# Reading the interface of a minibinder for a DUF5680 protein

The target is a DUF5680 domain-containing protein from Clostridia, or possibly one domain of it. Its binding site is mostly helical, with contributions from loops and strand residues.

Target sequence: MLDLLQRTIIEGRLSCYVKKTKEFNPYEKSDVYDWEFKKEINRYIFKDSYRGFNPYAGVEIIIEKDSNKVVWICDYVGYVLDKCPIGANQVYDFLKEARAKHLVECKDNLFKDFTYEKELLKYKSIFELKATGVLEKTDIYYDKELIAQHIASGIVKI

The binder has 92 residues and meets the site mainly through helices 1 and 4.

Starting binder: GEEGEEDEEELEAFSAFLDNLFEALDDFGAGKISLEEALERVLAAISAYNPEEVEPFAQAFRKGLAEDPEGFLRKGIRALLADLVVKMANQP

The two are predicted to dock like this:
Amino acid sequence: MLDLLQRTIIEGRLSCYVKKTKEFNPYEKSDVYDWEFKKEINRYIFKDSYRGFNPYAGVEIIIEKDSNKVVWICDYVGYVLDKCPIGANQVYDFLKEARAKHLVECKDNLFKDFTYEKELLKYKSIFELKATGVLEKTDIYYDKELIAQHIASGIVKI
Amino acid sequence: GEEGEEDEEELEAFSAFLDNLFEALDDFGAGKISLEEALERVLAAISAYNPEEVEPFAQAFRKGLAEDPEGFLRKGIRALLADLVVKMANQP
């Protein structure tokens, strides 16, 4: 069911990189990646694994427990440009806040375009839907100049 | 070790908070419960996870509903809940 899969993505993302703060890291160190997160959510297992800081790269995977089949896989990369006048940590704090806002406000349409602004920072996320695929391009601007991007490609396989 | 167990317990508590929150929203959106019932369930979820945030949320909810009932029901509830989730994710 697509609604249940989207709920799993929403709760999974809120539980890992949105929940990650200076005081709390939900990820564990990994031999293959720098960081891995795994959590059971209803009939699914949500996993997120990434390496690096700037740039960073990772993958989300959702496995249906009964069948042990991969039903969602989403690869991503991101970075903050050297010209950015604030630190990458500050950009990533804003990114996490914008992500949390989107994840809660999207209701039943996770892959709908979303924007969020705070002070000089602007988050703009655009989604392109295909039969079973989703492409995301998220741009972050500081004072109207592009300073960071996050690009992701996901596939639903039911 | 012991630190891993405390982190796992915190993640379980946060997950339970999210589950309770989204289940209340789903039931309200489907017409299965009233707005009052949804608020009661959200306040209970807050109380179980971080009871200090019960009164601030209740006050913001009542204010939002009183100031623009139609807009609050359409969009403001989700915006308020997004602010709540951001706050709960950032607690130590």

All structures and outcomes here are a structural model's predictions, plausible but untested by experiment. Each round is compared with the parent sequence, meaning the best design up to that point.

## Where helices 1 and 4 meet the target

What does Gly29Glu do in binder helix 1?

It makes the design much more likely to bind, by the model. Glycine has no stable contact, whereas glutamate grazes target Lys107. Charge attraction and a steadier helix may both contribute, since so light a contact hardly explains the size of the gain. The mutation joins the parent sequence.

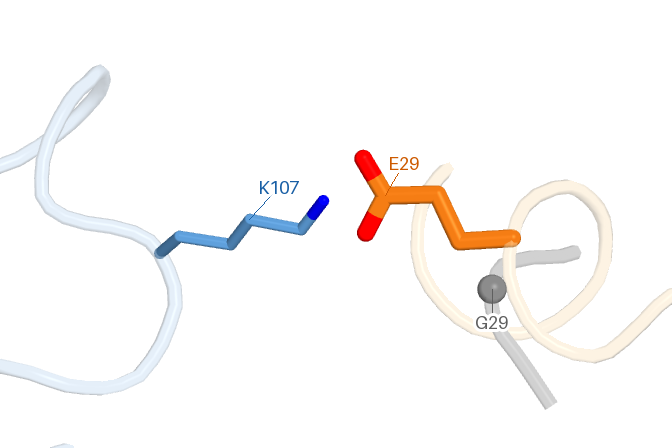
Gly29Glu beside target Lys107, with the old residue gray, the new one orange and target residues blue. These views use one predicted model apiece and draw its polar contacts as dashes; the text follows the consensus of the predictions, so the two can differ.

How does Phe22Trp + Val86Ala fare?

The pair is expected to hurt. In helix 1, Phe22 lies against target Arg7, Ile10, Glu11 and Leu14, but tryptophan rests on target Val104 instead, perhaps because its larger ring fits poorly. In helix 4, Ala86 keeps valine's contact with target Glu97 and adds Lys101. New polar contacts elsewhere do not compensate, and neither mutation can be blamed alone.

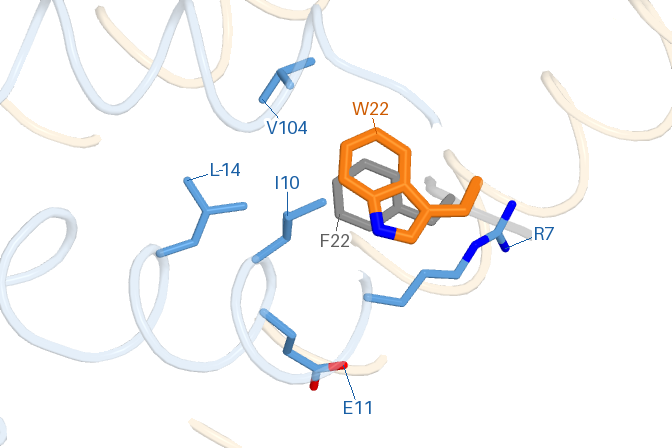
Phe22Trp with target Arg7, Ile10, Glu11, Leu14 and Val104.

What follows from Ala89Phe, late in helix 4?

This variant is far inferior by the score. Both side chains touch target Val18 and Lys19, so those contacts do not explain the drop. Binder Arg78 now sits near the like-charged target Arg7, suggesting that the added bulk shifts the binder.

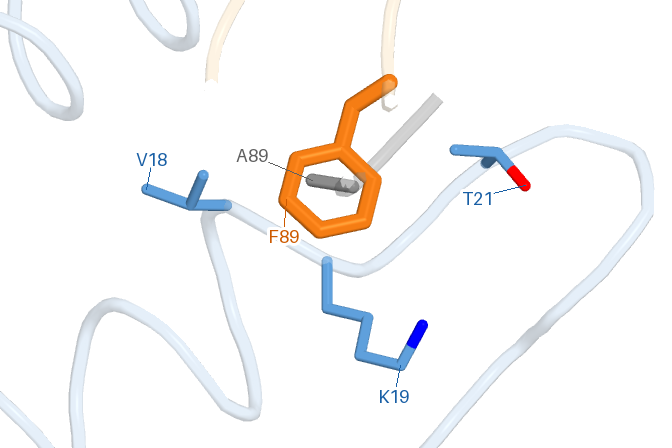
Ala89Phe with target Val18, Lys19 and Thr21.

## The middle of helix 1

What happens with Phe14Ser?

Binding becomes much less likely, by the model. Binder Phe14 rests against target Ser15 and Lys19, and with serine the binder cannot be reliably placed. A small hydroxyl side chain probably cannot replace the broad nonpolar surface that the ring offers to the lysine's carbon chain.

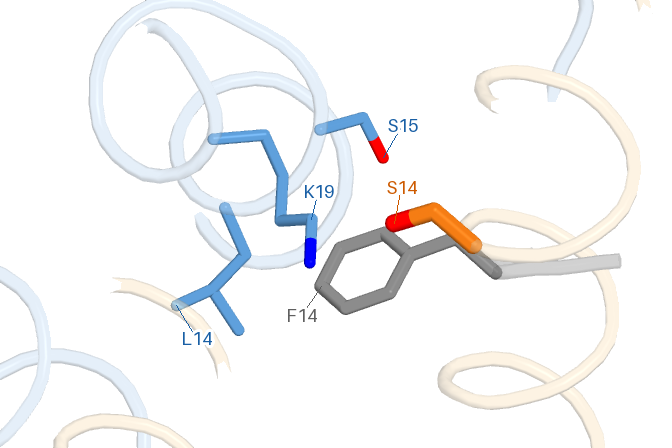
Phe14Ser with target Leu14, Ser15 and Lys19.

And with Phe14Ile + Leu18Phe?

The combination is predicted to be strongly damaging. Ile14 retains target Lys19 but loses target Ser15, while Phe18 meets target Leu14 as leucine does. Binder Glu10 also loses its salt bridge to target Lys19. A ring one helical turn away apparently does not substitute for the ring at position 14.

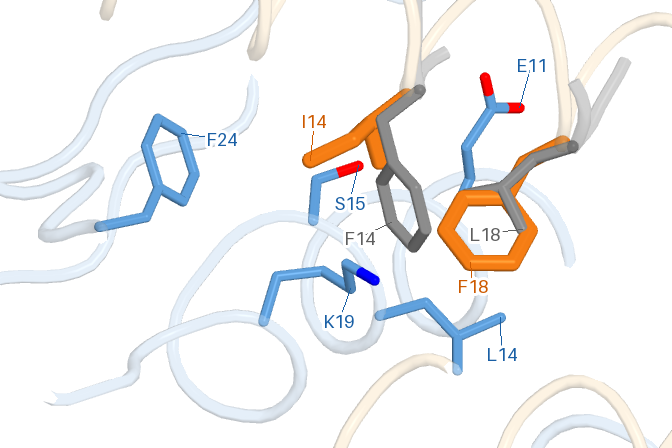
Phe14Ile + Leu18Phe with target Glu11, Leu14, Ser15, Lys19 and Phe24.

## Charged and nonpolar contacts across both helices

Where does Asp19His + Arg78Ala rank?

It is far inferior by the score, with no dependable bound arrangement. Replacing Asp19 removes a negative charge near target Glu11, which looks attractive in isolation. However, Arg78 in helix 4 hydrogen-bonds to the backbone of target Val104 and lies along Glu105 and Lys107. Alanine lacks that reach, a plausible cause that this pair does not isolate.

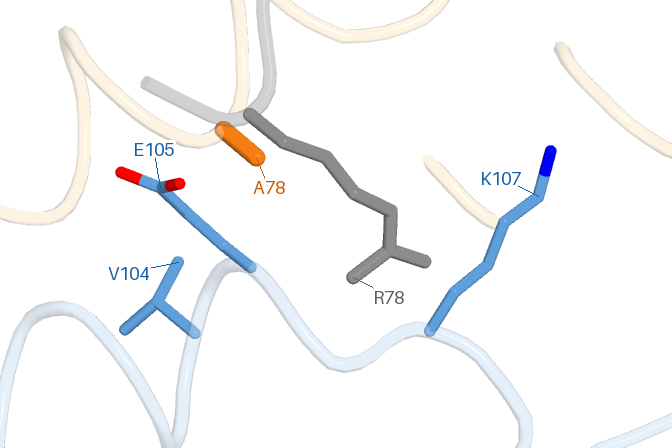
Arg78Ala overlaid on the parent's pose, with target Val104, Glu105 and Lys107.

What is the effect of Leu11Val + Phe22Leu, both in helix 1?

These mutations are predicted to be damaging. Val11 preserves leucine's contacts with target Phe24 and Pro26. Leu22, though, only brushes target Ile10, giving up the rest of the patch that phenylalanine covers. That lost coverage seems the likelier cause.

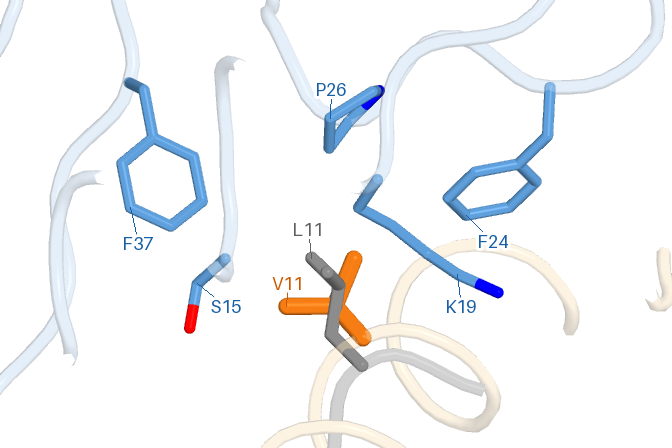
Leu11Val with target Ser15, Lys19, Phe24, Pro26 and Phe37.

How does Ser15Lys + Arg78His compare with the parent sequence?

It is much less likely to bind, by the model, which settles on no clear placement. Binder Ser15 hydrogen-bonds to target Lys39, where another lysine could be repelled. Histidine may also be too short to reproduce the bond from Arg78 to the target backbone. Either change could be responsible.

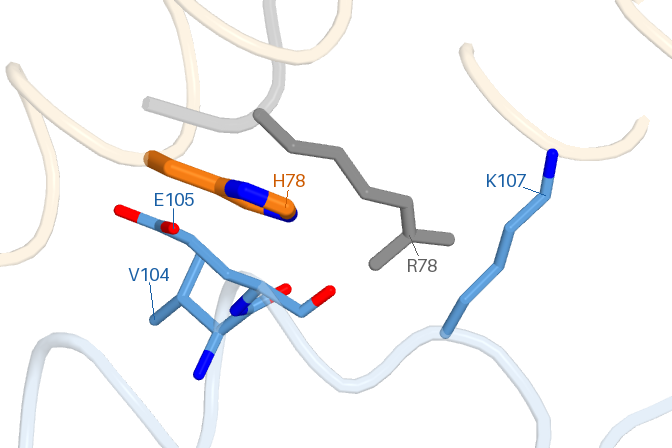
Arg78His overlaid on the parent's pose, with target Val104, Glu105 and Lys107.

## Around target Ser15

What comes of Gly1Tyr + Ser15Asp?

Together they are expected to hurt. Neither residue at the binder's first position holds on to the target. Asp15 replaces serine's hydrogen bond to target Lys39 with a salt bridge, and it hydrogen-bonds to target Ser15. Meanwhile, binder Phe14 loses contact with that serine, so the polar gains may come at the expense of packing.

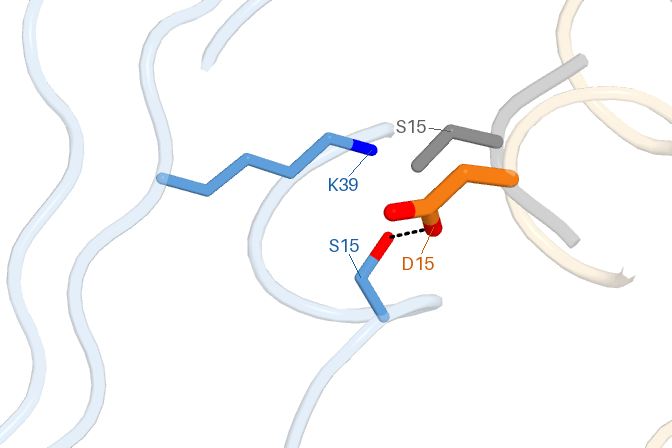
Binder Ser15Asp with target Ser15 and Lys39.

How does the model judge Phe14Arg?

It predicts severe damage. The ring's contacts with target Ser15 and Lys19 give way to an uncertain binding position. Arginine is large, but it would bring positive charge beside that lysine, suggesting that size alone is insufficient here.

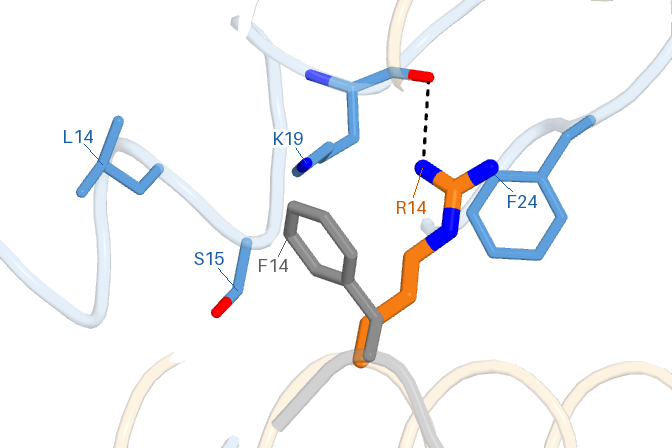
Phe14Arg with target Leu14, Ser15, Lys19 and Phe24.

## Along helix 4

What does Asn90Tyr do near the binder's end?

The result is inferior by the score. Asparagine hydrogen-bonds to target Lys96, while tyrosine leans on target Thr21 instead. The new packing seems to be worth less than the polar contact it replaces.

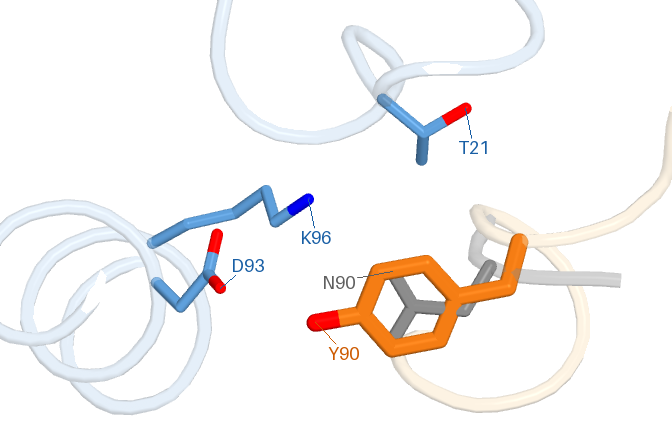
Asn90Tyr with target Thr21, Asp93 and Lys96.

What about Ala82Arg?

This mutation is expected to hurt badly. Alanine's methyl group nestles against target Lys101 and Val104, and the arginine variant yields no trustworthy complex. Crowding and repulsion from the lysine are both reasonable explanations. The parent sequence still carries only Gly29Glu.

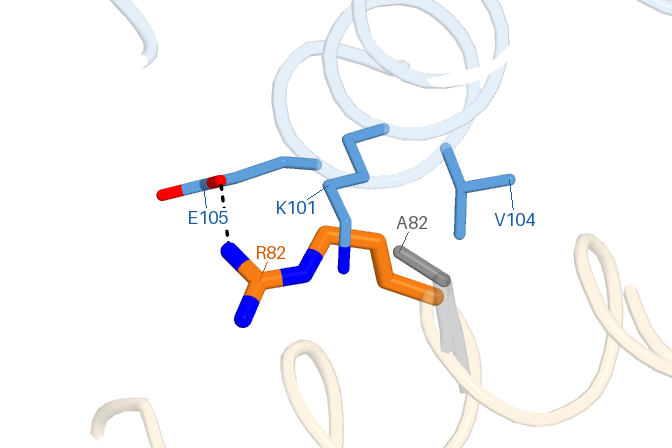
Ala82Arg with target Lys101, Val104 and Glu105.

## The polar edges

How does Asp7Gln + Glu23Asp turn out in helix 1?

The pair is predicted to be advantageous. Gln7 keeps aspartate's contact with target Phe24 and adds a hydrogen bond to the backbone of target Asn25, probably through its longer reach. Asp23 forms a salt bridge with target Arg7, whereas Glu23 has no lasting partner. Binder Glu12 also pairs with target Lys39. The credit cannot be divided, and both mutations are carried forward.

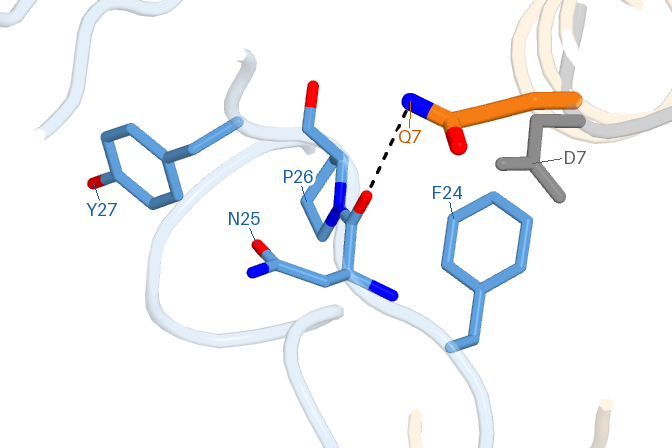
Asp7Gln with target Phe24, Asn25, Pro26 and Tyr27.

What changes with Asp19Ser + Ala79Lys?

The design becomes more likely to bind, by the model. In the parent sequence, Asp19 forms a salt bridge with target Arg7 but also lies near the negative Glu11, and neutral serine only skims both. In helix 4, Ala79 scarcely reaches target Lys101 and Glu105, whereas lysine lies against Glu105 and forms a salt bridge with it. Less repulsion, added attraction or both may explain the gain. Both mutations enter the parent sequence.

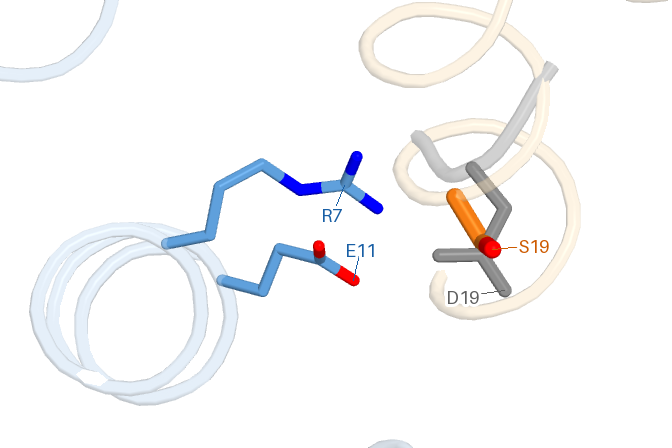
Asp19Ser with target Arg7 and Glu11.

## Around target Leu14 and Val104

What is predicted for Phe22Met + Arg78Phe?

By the score it is far inferior, and its docking is unresolved. Phe22 now spans target Arg7, Ile10, Glu11, Leu14 and Val104, while Arg78 hydrogen-bonds to the backbone of target Val104 and Cys106. Flexible methionine may cover the first patch poorly, and a phenylalanine side chain cannot donate those bonds.

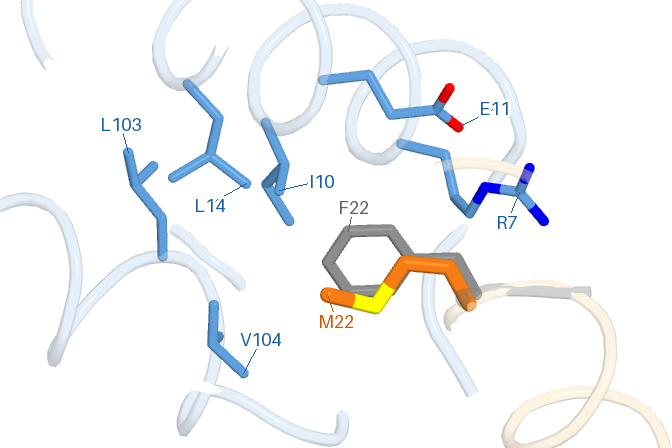
Phe22Met overlaid on the parent's pose, with target Arg7, Ile10, Glu11, Leu14 and Val104.

How does Phe14Leu + Val85Leu perform?

The model finds it much less likely to bind and gives it no convincing position. In the parent sequence, Phe14 covers target Ser15 and Lys19, and Val85 touches target Leu14 and Val104. Both replacements remain hydrophobic, so shape probably matters at one or both positions.

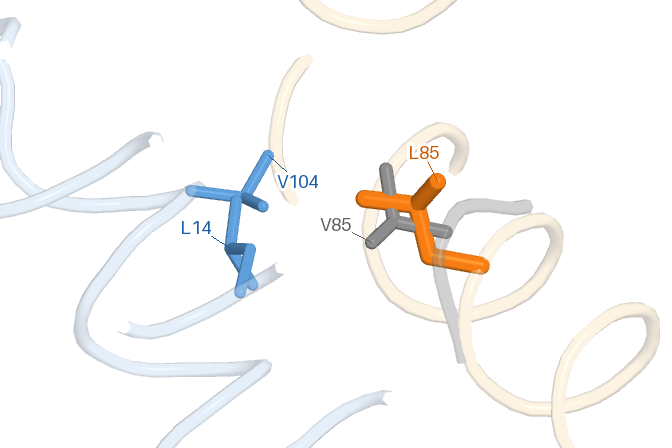
Val85Leu overlaid on the parent's pose, with target Leu14 and Val104.

## The whole interface

The best design carries Asp7Gln + Asp19Ser + Glu23Asp + Gly29Glu + Ala79Lys and is far superior to the start by the score, with a confidently predicted interface.

Final binder: GEEGEEQEEELEAFSAFLSNLFDALDDFEAGKISLEEALERVLAAISAYNPEEVEPFAQAFRKGLAEDPEGFLRKGIRKLLADLVVKMANQP

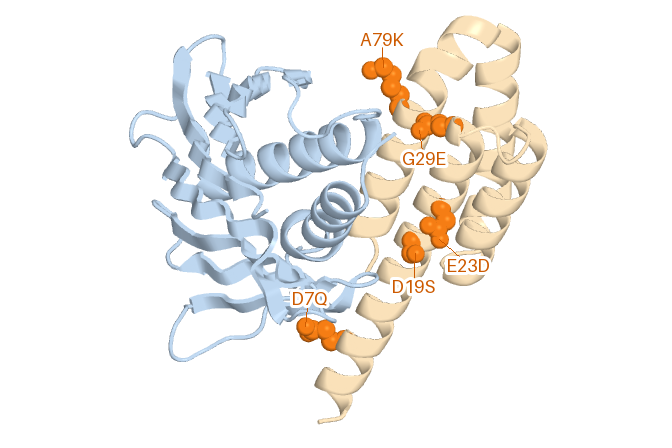
The final complex, with the target pale blue, the binder pale orange and side chains that differ from the start as orange spheres.

For this target, the predictions favor phenylalanine at binder positions 14 and 22, small alanines at 82 and 89, and an arginine at 78 that reaches the target backbone. Single mutations support the choices at 14, 82 and 89, while the evidence for 22 and 78 comes only from pairs.

Around that core, they favor acidic residues at 23 and 29 facing target Arg7 and Lys107, lysine at 79 facing target Glu105, and neutral polar side chains at 7, 15, 19 and 90. They argue against replacing either central ring or Arg78, adding bulk at 82 or 89, and gaining a salt bridge at the cost of existing packing.